Designing a minibinder against a PaaI family thioesterase

The binder covers a patch of β-strands and an adjoining loop on a PaaI family thioesterase from Gammaproteobacteria. This surface mixes charged and polar side chains with a few nonpolar ones. Every structure and binding outcome described here is computed from predicted interfaces, and none is measured.

Target sequence: MNDSENPKLEAVRQLPLHRHLGVTDLTAGEGRSELWLTVGEASTNPAGVLHGGVLYMLCDVASYTALLSVLDHAREAATHDIHVSVMAPATPGERVRFCGRVVQQGKRLVFTEAEARAGDRLLATARVTKTVFTPRGG

Starting binder, three helices in 65 residues: QLLDYEHLRSAARVFQQFLAENPELAGLSEKEQFRVFFDEVYANDDETEEDFEDYYRAIMAVLAQ

Predicted structure:
């Protein structure tokens, strides 16, 4: 039955910050998402490795886009909180895959997870709690 | 199937905020307060009474820390 993607997914793809960082290949469906980042100049910290803040942010994006794939298109979601455990660095040129997953969708709270990997090396795991609401005035 | 610890901690914080925002519930027992939260905020249509009891126990354990 679903013949059209939630239009907010394309908005995420086109967001200037995401384009600046080099986020690519965002796909989402059935409560799961995947997006990619090649570590580069815009996403490294002063030590020359993937910036932790970019890692945190893209785990949140993966969580959000996973939710968008199952969320009623009239509803919106916002992050209530996020917990990220960082296990390993990534260096320039490495391709990082972020995967998101809806764990449990309640009436007004949604629990999601994300992880980031460079190949088989786990870089981070995230637990994200989203609130969902219907925007006023639509 | 219960949420992992970090999600339970998040749910516990939301429950506390829910009570602060709904002071009319202060006359209810803790379990009755959690029932209101569970039904209006937390649960979806598929949650069972066993799910309620499991989440109640788990979230109260988090709050007792």

Each step makes one or more swaps in the working design, the best binder so far, and is judged against it. All swaps are in the binder, and residues numbered 80 or higher belong to the target.

Step 1. D4Q and V41E are made together. Binder Asp4, just before helix 1, forms a salt bridge with target Arg127, while Val41 in helix 2 packs against Arg108 and Leu109. The predicted outcome is a loss of affinity, and both swaps are dropped. The variant has no reliable docked position. Removing the salt bridge or placing a charge beside Leu109 could be responsible, but the pair cannot be separated.

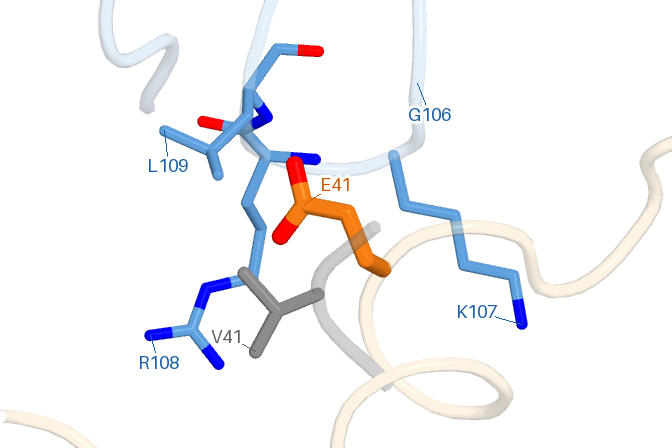
V41E, laid onto the earlier design's pose near target Lys107, Arg108 and Leu109, with the old side chain gray, the new one orange and target residues blue. Dashes in these pictures mark polar contacts in a single prediction; the discussion ignores those that don't recur across predictions.

Step 2. V14A shortens a helix 1 side chain that rests on target His80 and Leu109. According to the model, binding is essentially unaffected, and the working design keeps valine. Ala14 loses His80 but still reaches Leu109, which may be enough here.

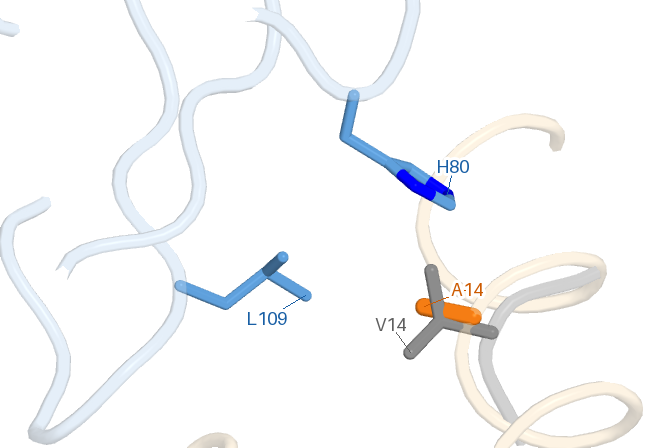
V14A beside target His80 and Leu109.

Step 3. A11R and Y42F alter residues in helices 1 and 2 that both lie against target Phe111. Following these swaps, predicted binding is greatly reduced, and neither is kept. No dependable complex emerges. A long, charged arginine in an alanine's space is a plausible cause, although the loss of the tyrosine hydroxyl may also contribute.

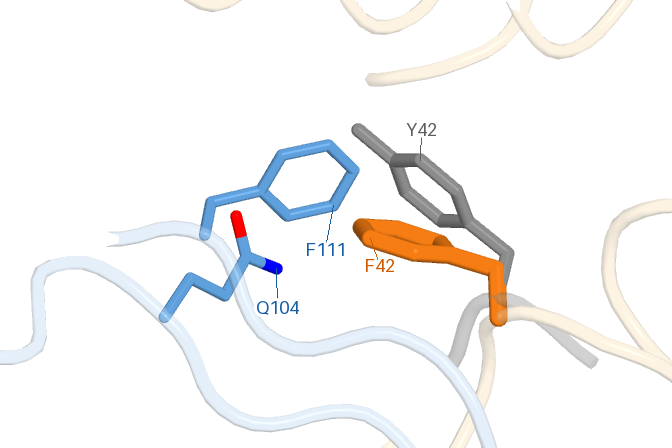
Y42F beside target Gln104 and Phe111.

Step 4. Q17E puts a negative charge on a helix 1 residue that only grazes target His80. The prediction is a gain of affinity, and Glu17 enters the working design. It packs against His80 and hydrogen-bonds to it, while binder Val41 slips off Leu109. A carboxylate is a stronger acceptor than an amide, which probably suits the histidine ring.

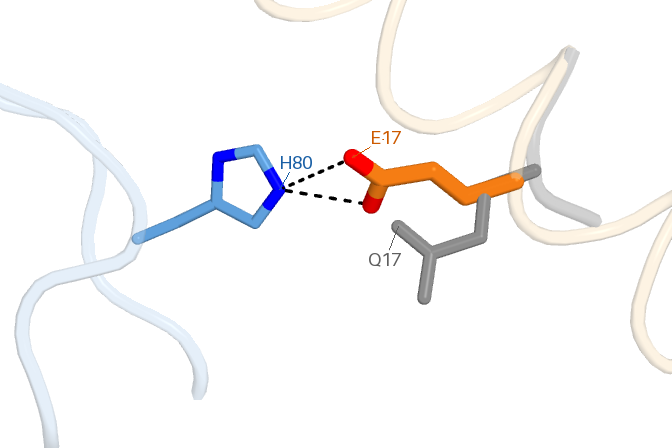
Q17E beside target His80.

Step 5. V41A trims the valine that packs on target Arg108 and pairs with its backbone. In the model this decreases binding, so valine stays. Ala41 makes backbone hydrogen bonds with Lys107, Arg108 and Leu109 but loses the packing. The extra bonds apparently do not make up for a branched, nonpolar side chain.

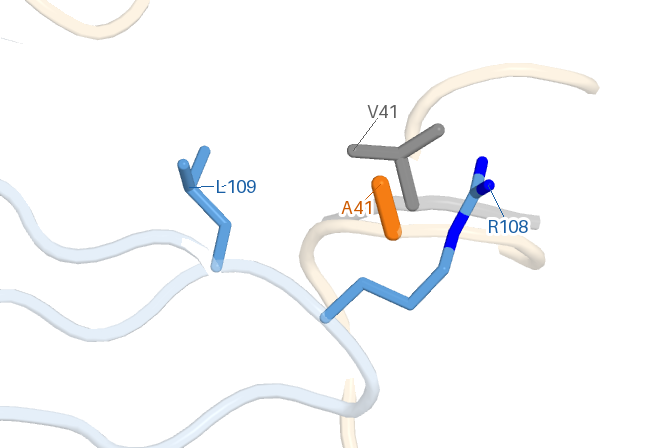
V41A beside target Arg108 and Leu109.

Step 6. D4S removes the binder charge that pairs with target Arg127 but also sits near the like-charged Glu113. After the swap, computed binding is about the same, and Asp4 is retained. Ser4 hardly reaches Arg127, but binder Glu6 takes over the salt bridge and Ser10 settles against Thr129. That handover, with relief from repulsion by Glu113, may offset the loss.

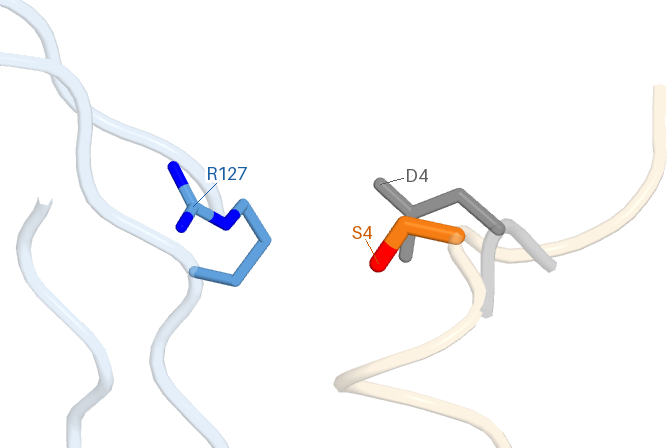
D4S beside target Arg127.

Step 7. D4S returns with D39S. Binder Asp4 pairs with target Arg127, and Asp39 in helix 2 hydrogen-bonds through its backbone to Lys107. No real change in affinity is predicted, and neither swap is adopted. Glu6 again picks up Arg127. Ser39 keeps the bond to Lys107, as expected for a contact that needs no particular side chain.

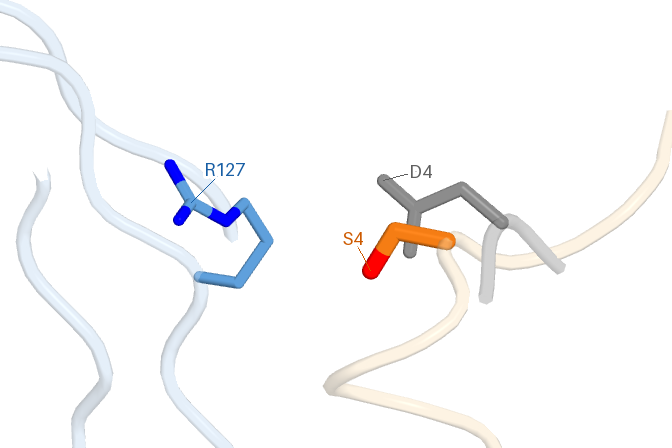
D4S, from the variant that also carries D39S, beside target Arg127.

Step 8. S10Q lengthens a helix 1 residue whose hydroxyl hydrogen-bonds to target Asp81 and Thr129. The model indicates a sharp decrease in binding, and the swap is discarded. The binder no longer docks convincingly. Glutamine can also form hydrogen bonds, so the likely problem is size: serine fits where the helix runs close to the sheet.

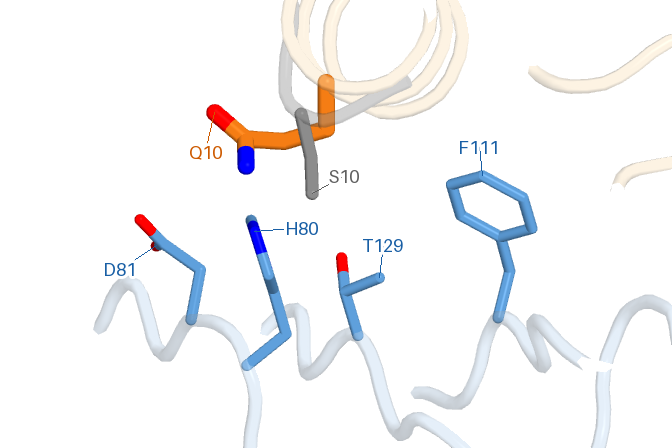
S10Q among target His80, Asp81, Phe111 and Thr129.

Step 9. L3F puts an aromatic ring in place of the leucine near the binder's N-terminus that packs on target Gln104 and Phe111. Predicted binding falls steeply, and leucine remains. The placement of the binder becomes uncertain. Both residues are hydrophobic, which suggests that this spot selects for shape and cannot accommodate the broad, rigid ring.

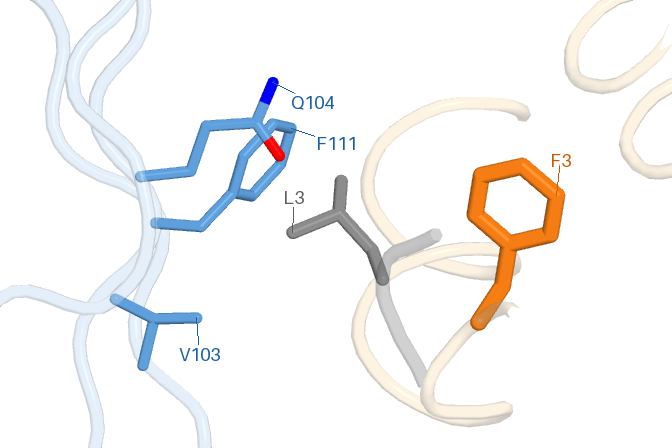
L3F beside target Val103, Gln104 and Phe111.

Step 10. E6I and E47F replace glutamates with hydrophobic residues. Binder Glu6 in helix 1 lies against target His83 and Arg127, whereas Glu47, in the loop after helix 2, has no lasting contact. The predicted outcome is a large gain of affinity, and both swaps join the working design. Ile6 packs on the same partners, Phe47 reaches Gln104, and binder Tyr42 gains a hydrogen bond to Gln104, although Arg13 loses its salt bridge to Asp81. Nonpolar groups can cover the flat faces of polar side chains and cost less to remove from water than carboxylates. This may explain the gain, but neither swap can be credited alone.

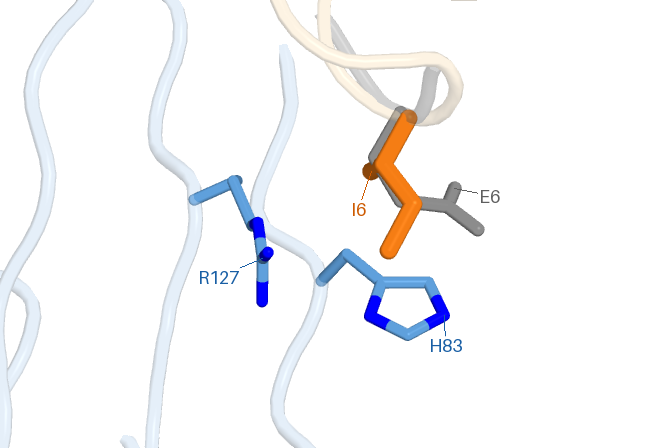
E6I beside target His83 and Arg127.

Step 11. S10I is combined with A43Q. Binder Ser10 bonds to target Asp81 and Thr129, and Ala43, in the loop after helix 2, pairs backbone to backbone with Lys107. According to the model, binding drops greatly, and both swaps are set aside. No credible complex forms. Isoleucine is bulkier than serine and has no hydroxyl, so crowding like that inferred in step 8 is plausible, though Gln43 may share the blame.

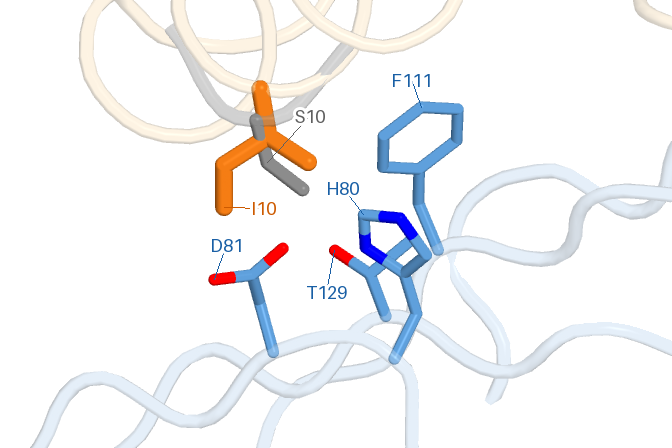
S10I among target His80, Asp81, Phe111 and Thr129.

Step 12. L3M accompanies V14A. Binder Leu3 packs on target Gln104 and Phe111, and Val14 on His80 and Leu109. Following these swaps, predicted binding is reduced, and the working design is unchanged. Met3 keeps leucine's partners, while Ala14 now only brushes its own. Flexible methionine may fit less snugly, or the alanine tolerated in step 2 may cost more in this background.

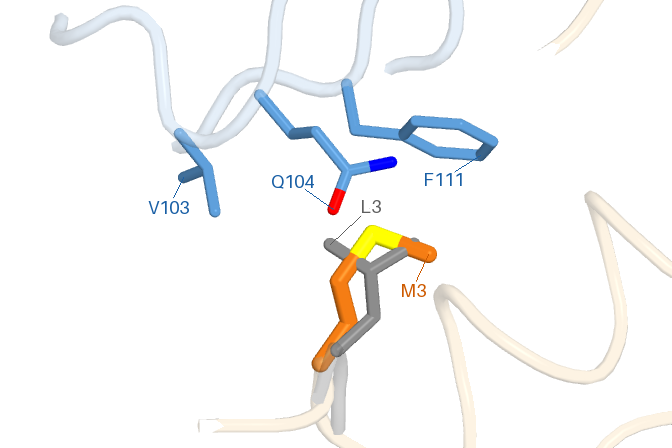
L3M beside target Val103, Gln104 and Phe111.

Step 13. A43K places a long, positive side chain on the loop residue that pairs with the backbone of target Lys107. The prediction is a loss of affinity, so alanine stays. The backbone bond survives, and binder Tyr42 adds packing on Gln104. These contacts do not explain the loss.

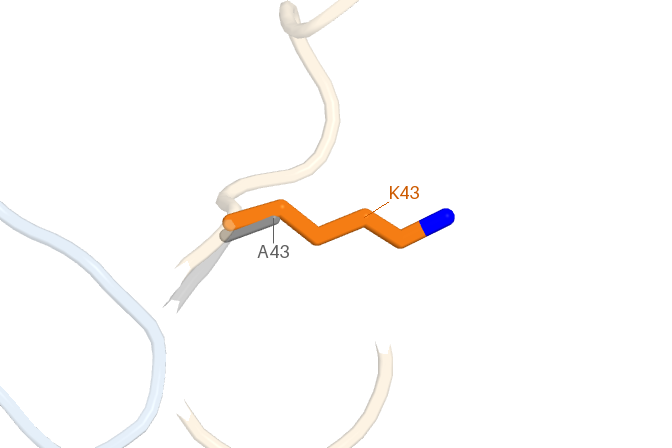
A43K, with no target residue close enough to be drawn.

Step 14. A43Q is now made alone, at the same backbone contact with target Lys107. In the model it decreases binding and is not kept. The bond again persists, and binder Val41 gains one to Lys107. Since neutral glutamine and charged lysine both fare worse, the loop may prefer a small residue, although the contacts show no cause. The loss is milder than in step 11, implicating S10I there.

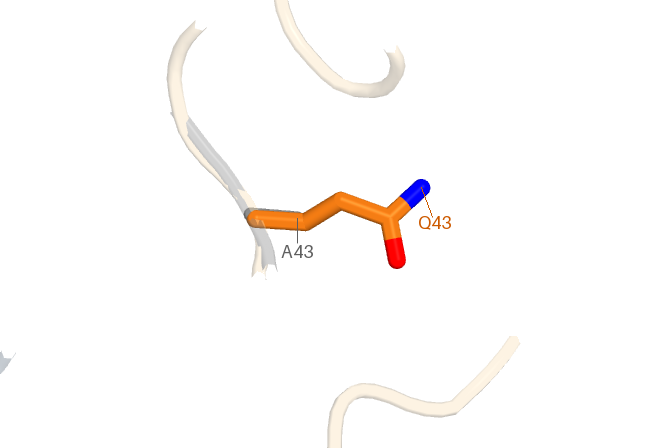
A43Q, with no target residue close enough to be drawn.

Step 15. D39N neutralizes the aspartate whose backbone bonds to target Lys107. After the swap, computed binding is practically unaltered, and Asp39 is retained. Asn39 makes the same bond, as serine did, so the charge here seems to matter little.

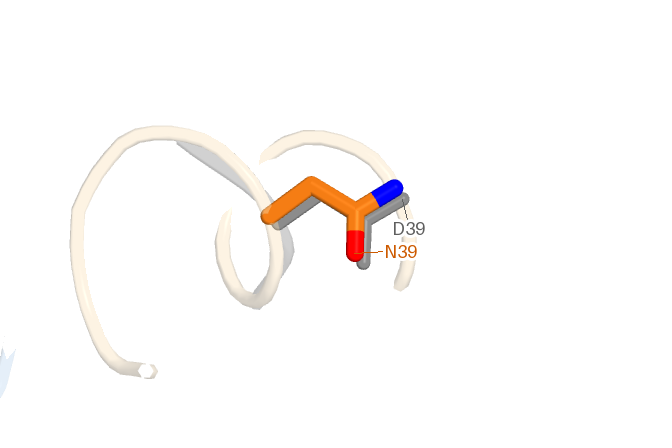
D39N, with no target residue close enough to be drawn.

Step 16. Y55S removes the helix 3 ring whose hydroxyl hydrogen-bonds to target Gln104. The predicted outcome is a gain of affinity, and Ser55 is carried forward. It makes no persistent target contact, but binder Val41 regains its packing on Leu109 and adds a backbone bond to Lys107. With Tyr42 and Phe47 already engaging Gln104, the tyrosine may be redundant, and removing it may let helix 2 seat better.

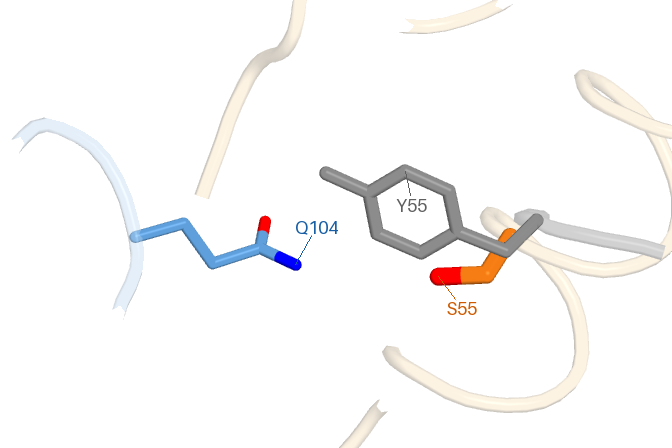
Y55S near target Gln104.

Step 17. H7P replaces a helix 1 histidine that packs among target Val103, Phe111, Glu113 and Arg127 and hydrogen-bonds to the backbone of Thr112. The model shows a large decrease in binding, and histidine stays. Pro7 touches only Phe111. Binder Leu3 also loses its packing and Asp4 its salt bridge. Proline cannot supply the ring's hydrogen bond and probably distorts the start of the helix, displacing its neighbors.

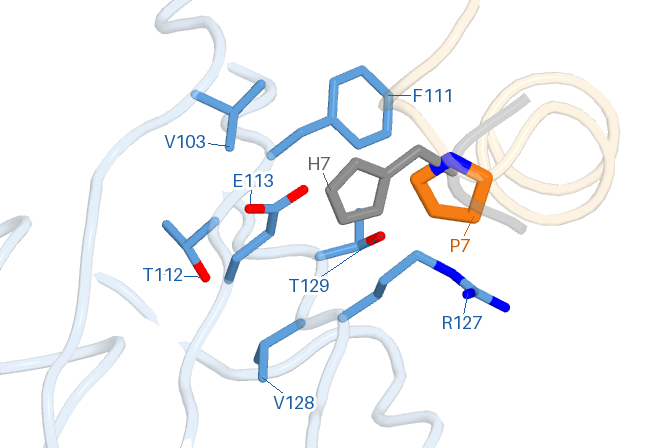
H7P among target Val103, Phe111, Thr112, Glu113 and Arg127.

Step 18. D4R reverses the charge that pairs with target Arg127, and R13H changes a helix 1 residue that now just skims His80. Following these swaps, predicted binding is reduced, and both are dropped. Arg4 forms a salt bridge with Glu113, and His13 has no stable contact. Binder His7 also turns to Glu113, giving up Val103 and its bond to Thr112. That disturbance may outweigh the new salt bridge, though neither swap is tested alone.

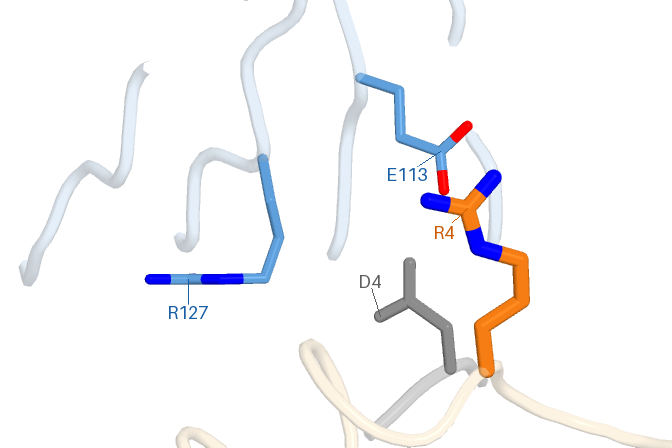
D4R beside target Glu113 and Arg127.

Step 19. E40Y changes a helix 2 residue at the fringe of target Lys107 and Arg108. No appreciable change in affinity is predicted, and Glu40 remains. Tyr40 is just as peripheral, which probably explains the indifference, although binder Val41 loses its packing on Arg108.

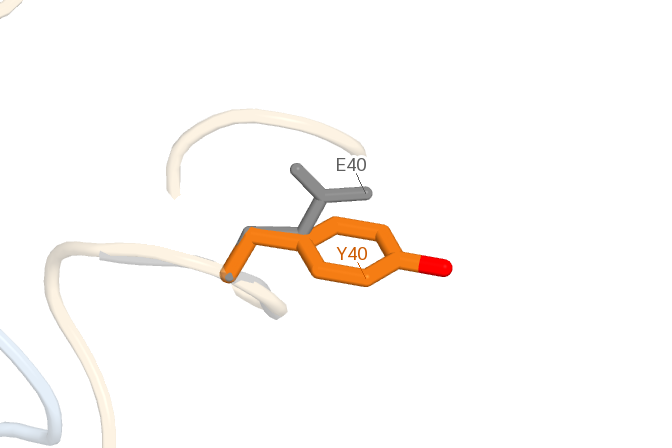
E40Y, with no target residue close enough to be drawn.

The best design overall is the one from step 16, carrying E6I, Q17E, E47F and Y55S. Its modelled interface is confident, and it is predicted to bind far better than the starting design.

Final binder: QLLDYIHLRSAARVFQEFLAENPELAGLSEKEQFRVFFDEVYANDDFTEEDFEDSYRAIMAVLAQ

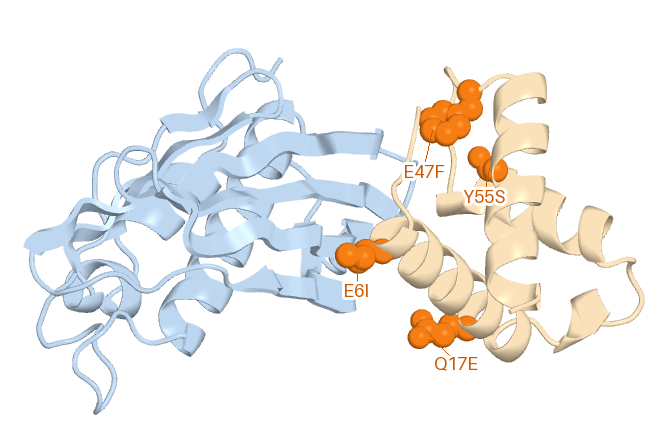
The final complex, with the target pale blue, the binder pale orange and the side chains that differ from the start shown as orange spheres.

The predictions favor a binder whose first helix fits closely against the target's strands. Binder position 7 favors histidine, reaching the backbone of Thr112, and position 10 a small hydroxyl for Asp81 and Thr129. Leu3, Ala11 and Tyr42 surround target Phe111, and Glu17 supplies an acceptor for His80. Along the target's Lys107 to Leu109 segment, the models favor backbone pairing, with a branched nonpolar residue at binder position 41 and alanine at 43. Hydrophobic residues at 6 and 47 are favored as a pair, covering target His83, Arg127 and Gln104, and in their presence serine is preferred to tyrosine at 55.

Binder positions 39 and 40 tolerate the changes tried, as do 4 and 14 in some backgrounds. The predictions argue against bulk at 10, an aromatic ring at 3, proline at 7 and long side chains at 43. Arginine at 4 or 11 and glutamate at 41 are also suspect, though each appears only alongside another swap.